Student: The target is an HTH HARE-type domain-containing protein from Mycoplasmatota.

Target sequence: MKTMLEHAIDFIHRENNHEFSFYEIFDYVQEKMQDQWNEKFVSDSNSFESVRELKMGELYRIMTVDRRFARTADGNWISNEAN

Starting minibinder: MSKLEEAKEIIEGYLKDPDLYEKLRQLKTLRKAAKEAKTEEEKEEIMKFMIEVAKDILDEYGLDYPEFKKNRKIMEEFIELLLELLEEEEKENQ

All structures and changes in binding here are computed predictions, not measurements.

Could you say whether Ala33Gly with Phe49Trp is a favourable first step? The binder's Ala33 rests against target Val65, and its Phe49 against target Arg61.

Tutor: Yes, it is predicted to be favourable, and both swaps enter the baseline. Gly33 only grazes Val65, while Trp49 stays against Arg61. Binder Leu30 now reaches Val65, and Gln26 touches and hydrogen-bonds to target Glu58. Binder Thr29 leaves target Asp66, and Glu52 loses its salt bridge to Arg61. A smaller residue at 33 and a larger ring at 49 may let the helices settle differently, but neither swap can take the credit alone.

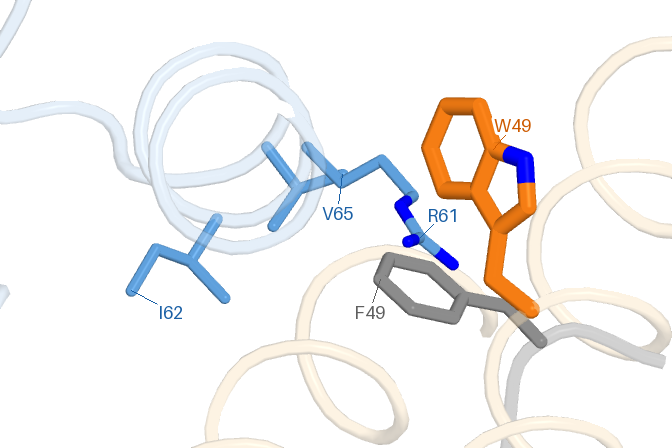
Phe49Trp, with the old side chain gray, the new one orange, and target Arg61, Ile62 and Val65 blue. In every panel, a dashed line is a polar contact in that particular model; the discussion ignores those that don't recur across predictions.

Student: I'm deciding whether to order Asp19Met with Thr29Phe. Asp19 touches target Lys40 and Phe41, and Thr29 touches target Ile62. Is the variant better or worse than the baseline?

Tutor: Far worse; predicted binding drops. No reliable bound arrangement emerges, so the new contacts are unknown. Losing a negative charge beside Lys40 could be responsible, as could crowding from the new ring.

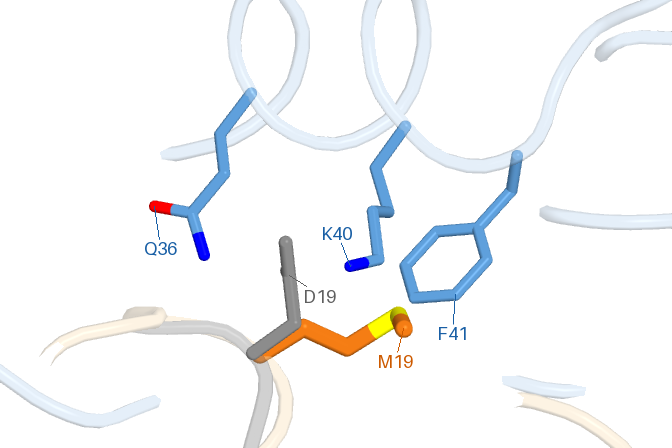
Asp19Met, laid onto the earlier pose, with target Gln36, Lys40 and Phe41.

Student: Tell me whether Asp19Asn with Glu22Trp affects binding. Asp19 lies against target Lys40 and Phe41, while Glu22 touches target Thr3 and Met4 and hydrogen-bonds to the Met4 backbone.

Tutor: It seems to: modelled binding weakens sharply, and the binder has no dependable placement. Both swaps remove a carboxylate from the interface, and either loss might be to blame.

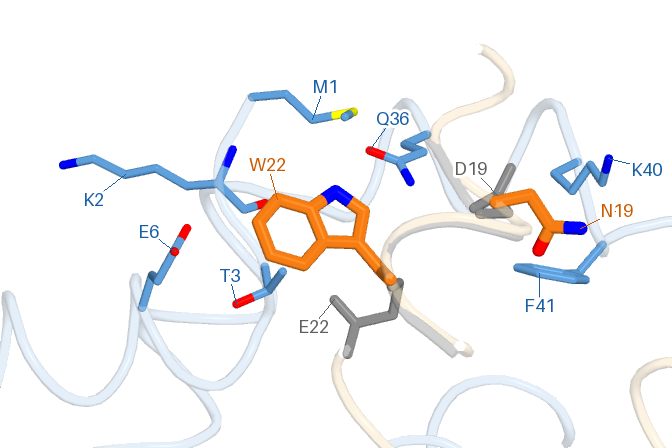
Asp19Asn and Glu22Trp, laid onto the earlier pose, with target residues including Thr3, Lys40 and Phe41.

Student: Does Gln26Val hurt binding? Gln26 sits against target Glu58 and Ile62, with a hydrogen bond to Glu58.

Tutor: Yes, it is predicted to hurt badly, leaving the complex uncertain. Valine's side chain is shorter, cannot donate that hydrogen bond and suits a helix less well, any of which could matter.

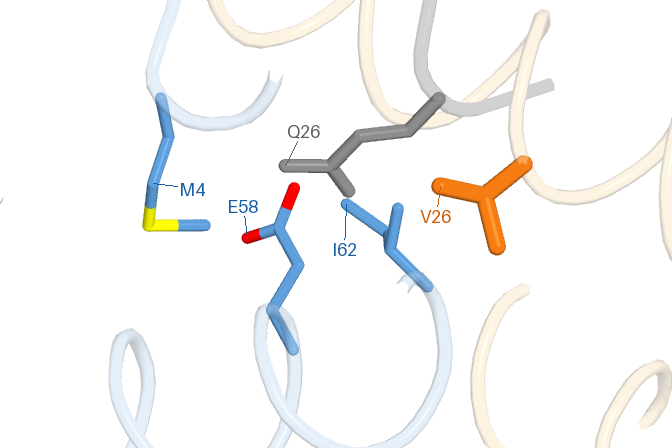
Gln26Val with target Met4, Glu58 and Ile62.

Student: Is Gln26Ala with Trp49Tyr a favourable change? Gln26 meets target Glu58 and Ile62, and Trp49 leans on target Arg61.

Tutor: No, the prediction is strongly unfavourable, with no trustworthy structure. Losing the glutamine's hydrogen bond would fit the previous step too, although the smaller ring at 49 may contribute.

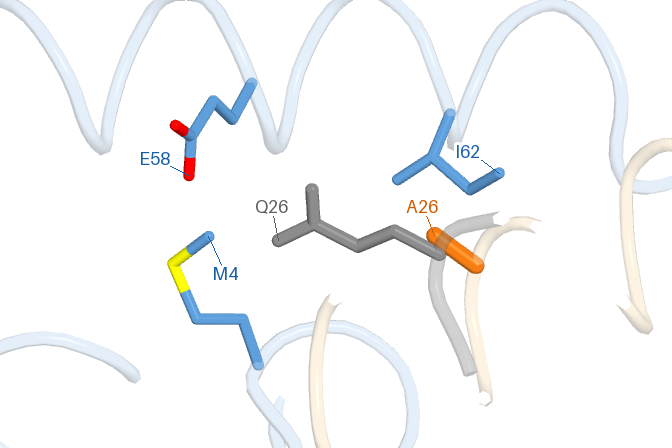
Gln26Ala with target Met4, Glu58 and Ile62.

Student: Would Glu22Phe bind better or worse than the baseline? It replaces the side chain that meets target Thr3 and the Met4 backbone.

Tutor: Much worse; computed binding drops, and no clear docking remains. Target Met4 sits at the start of a helix, where backbone NH groups often lack partners. Glutamate can accept a hydrogen bond there and phenylalanine cannot, which may explain the loss.

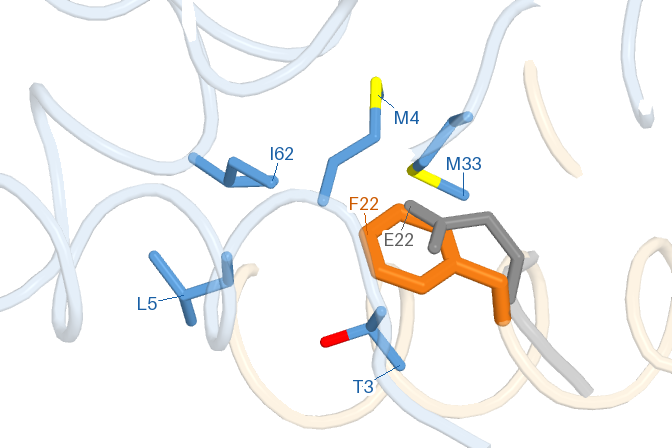
Glu22Phe, laid onto the earlier pose, with target residues including Thr3, Met4 and Leu5.

Student: Tell me whether Glu22Lys with Glu60Lys matters. Glu22 holds the target's Met4 backbone, and Glu60 forms a salt bridge with target Lys40.

Tutor: It seems to: predicted binding weakens greatly, and the binder cannot be placed with confidence. A positive charge probably suits neither a helix start nor a neighbouring lysine, but this step cannot separate the two effects.

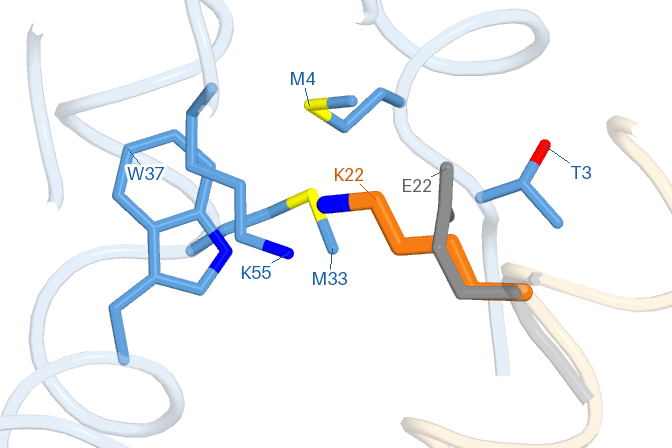
Glu22Lys, laid onto the earlier pose, with target residues including Thr3, Met4 and Lys55.

Student: Does Ile11Leu hurt? Ile11, in the binder's first helix, has no lasting contact with the target.

Tutor: No, it is predicted to help, and it joins the baseline. Leu11 also stays clear of the target, and binder Glu60 loses its salt bridge to target Lys40. The contacts don't explain the gain; leucine may simply fit the binder's own helix better.

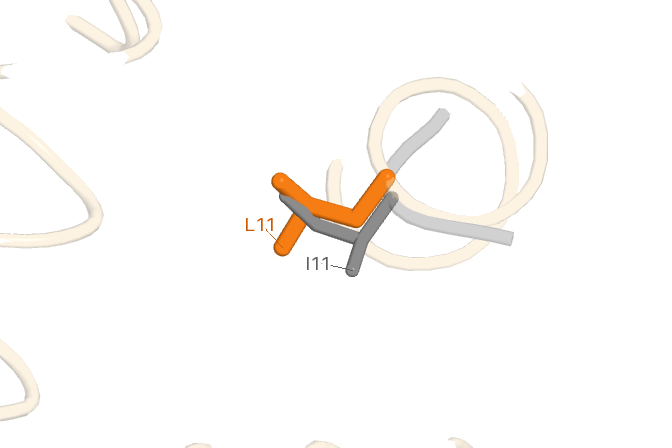
Ile11Leu, with no target residue close enough to draw.

Student: Could you say whether Tyr21Leu is favourable? Tyr21, in the binder's second helix, rests on target Thr3.

Tutor: No, it is computed to be very unfavourable. Leu21 makes no consistent contact. Binder Arg25 also leaves Thr3 and Pro18 leaves target Gln36, though Trp49 picks up target Thr64. Leucine probably lacks the reach and broad face of the ring.

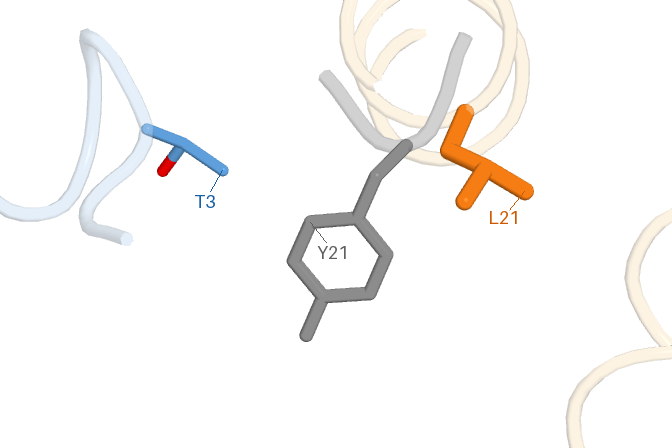
Tyr21Leu with target Thr3.

Student: I'm considering ordering Glu22Asp. Glu22 touches target Thr3 and Met4, bonds to the Met4 backbone and lies near the like charge of target Glu58. Better or worse?

Tutor: Neither; predicted binding is about the same, so the baseline keeps Glu22. Asp22 preserves all those interactions, and binder Trp49 adds a contact with target Thr64. The carboxylate appears to matter more than the length of the side chain.

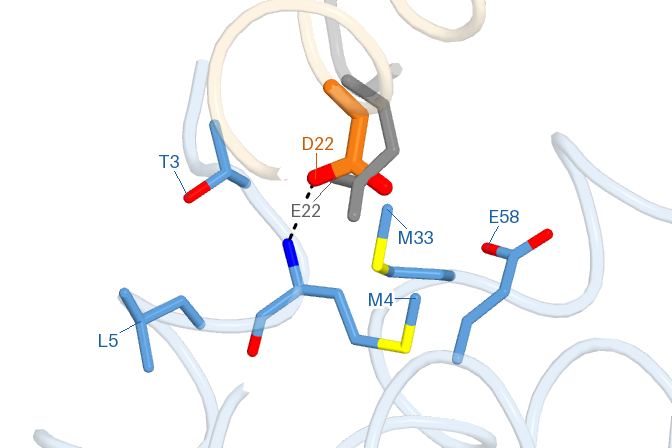
Glu22Asp with target residues including Thr3, Met4 and Glu58.

Student: Tell me whether Glu89Ile affects binding. Glu89 is in the binder's fifth helix, without any persistent target contact.

Tutor: It seems to: modelled binding improves, and the swap is carried forward. Ile89 doesn't engage the target either, but binder Tyr61 gains a hydrogen bond to target Lys40. The effect is presumably indirect, perhaps through a shift in the binder's fold.

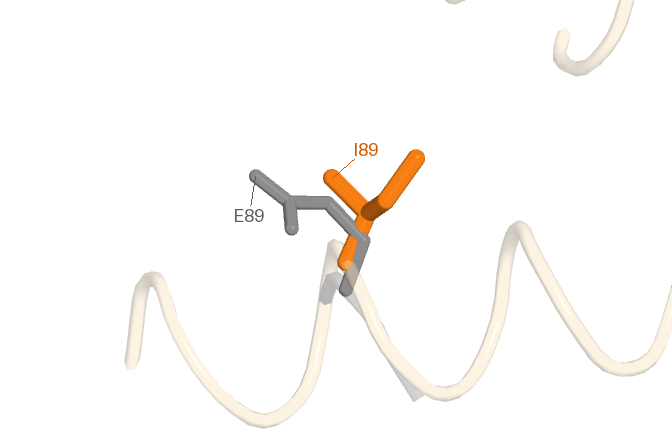
Glu89Ile, with no target residue near enough to show.

Student: Does Glu22Gln hurt? Glu22 still sits against target Thr3 and Met4, with its hydrogen bond to the backbone.

Tutor: Yes, it hurts predicted binding severely. Gln22 keeps only Thr3. Binder Tyr61 loses its bond to target Lys40, Asp19 no longer nestles against target Gln36, and Lys32 approaches the like charge of target Arg67. Glutamine is nearly glutamate's size, so together with the aspartate result, this points to the negative charge.

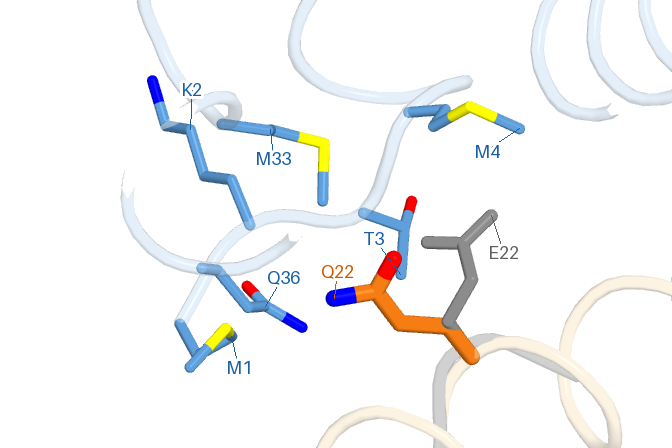
Glu22Gln with target residues including Thr3, Met4 and Gln36.

Student: Is Asp19Ser with Glu60Trp favourable? In this baseline, Asp19 touches target Gln36, Lys40 and Phe41, with a hydrogen bond to Gln36 and a salt bridge to Lys40. Binder Glu60 touches Phe41.

Tutor: No, it is expected to be highly unfavourable. Ser19 retains only Phe41, while Trp60 lies against Lys40 and Phe41. Binder Pro18 loses Gln36, and Tyr61 its bond to Lys40. The lost polar network is a plausible cause, though Asp19 is never swapped alone.

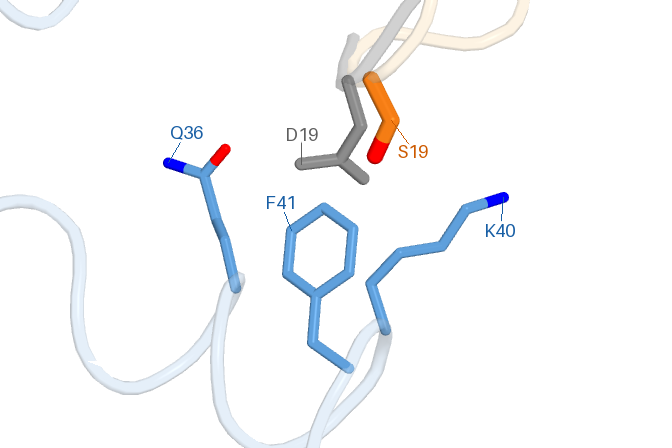
Asp19Ser with target Gln36, Lys40 and Phe41.

Student: Would Thr29Ile bind better or worse than the baseline? Thr29 only brushes target Leu5, Ile62 and Val65.

Tutor: Far worse, by the prediction. Ile29 settles against Leu5, but binder Pro18 and Asp19 lose their packing against target Gln36, and Lys32 nears target Arg67, another positive charge. Extra bulk here may tilt the helix, so that one hydrophobic contact comes at the cost of others.

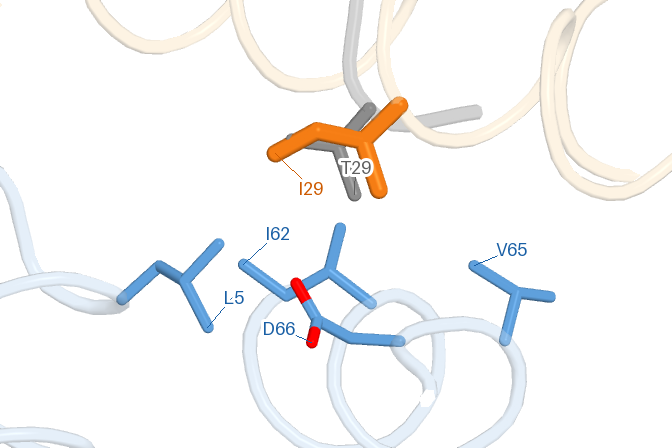
Thr29Ile with target Leu5, Ile62, Val65 and Asp66.

Student: Tell me whether Glu22Ala has an effect. It trims the side chain that touches target Thr3 and bonds to the Met4 backbone.

Tutor: It seems to: computed binding weakens drastically, with no convincing bound position. Alanine is too small to crowd the site, so the missing carboxylate is again the likely reason.

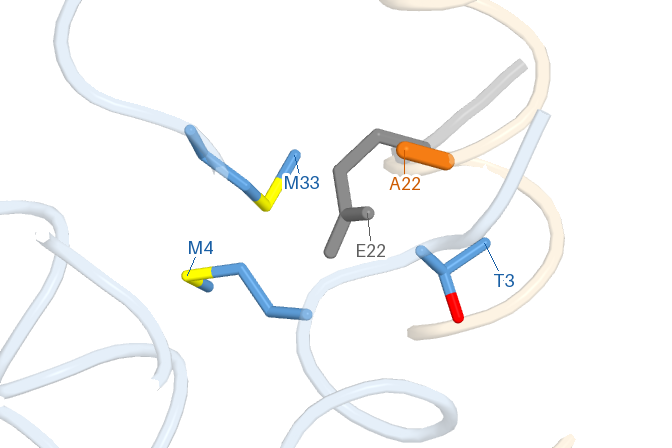
Glu22Ala with target Thr3, Met4 and Met33.

Student: Does Leu15Ala hurt? Leu15 lies in a binder loop and makes no regular contact with the target.

Tutor: No, predicted binding is essentially unchanged, and the baseline keeps Leu15. Ala15 stays off the target too, which suggests that the interface depends little on this side chain.

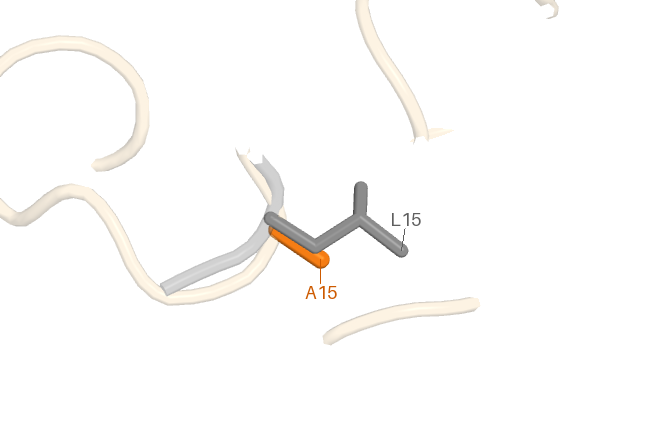
Leu15Ala, with no target residue within drawing range.

Student: Could you say whether Arg25Gly with Leu63Glu is favourable? Arg25 touches target Thr3 and forms a salt bridge with target Glu6. Leu63, in a binder loop, has no stable target contact.

Tutor: No, the modelled result is very unfavourable. Neither new residue holds the target, and binder Gln26 stops packing against target Glu58. Binder Tyr21 gains target Met1 and Glu52 regains its salt bridge to target Arg61, without making up the loss. Glycine removes the charge pair and may loosen the helix, but Glu63 could also disturb the fold.

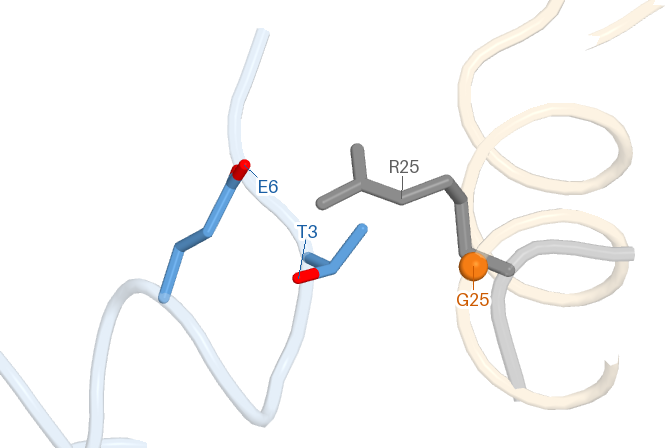
Arg25Gly with target Thr3 and Glu6.

Student: Which design comes out best overall?

Tutor: The one carrying Ile11Leu, Ala33Gly, Phe49Trp and Glu89Ile. It is predicted to bind far better than the start, with a confidently modelled interface.

Final sequence: MSKLEEAKEILEGYLKDPDLYEKLRQLKTLRKGAKEAKTEEEKEEIMKWMIEVAKDILDEYGLDYPEFKKNRKIMEEFIELLLELLEEIEKENQ

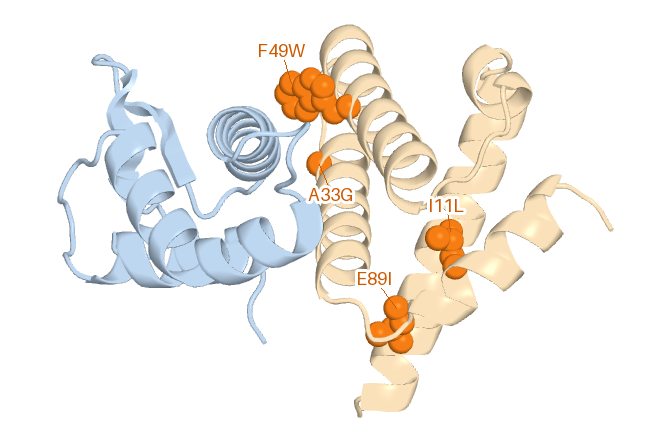
The whole final complex, with the target pale blue, the binder pale orange and the side chains that differ from the start as orange spheres.

Student: What does this target want from a binder?

Tutor: The predictions favour an interface carried mainly by the binder's second helix. The clearest preference is a carboxylate at 22, glutamate or aspartate, facing the target's Met4 backbone. Single swaps also support tyrosine at 21 against target Thr3, a hydrogen-bonding glutamine at 26 beside target Glu58, and threonine over the bulkier isoleucine at 29.

With less certainty, since the evidence comes from paired swaps, they favour Asp19 by target Gln36 and Lys40, Arg25 by target Glu6, and Gly33 together with Trp49 near target Arg61 and Val65. Away from the interface, binder Leu11 and Ile89 each improve predicted binding, probably indirectly.

The predictions argue against neutralising or reversing the charge at 22, and against trading the second helix's hydrogen bonds and salt bridges for hydrophobic side chains.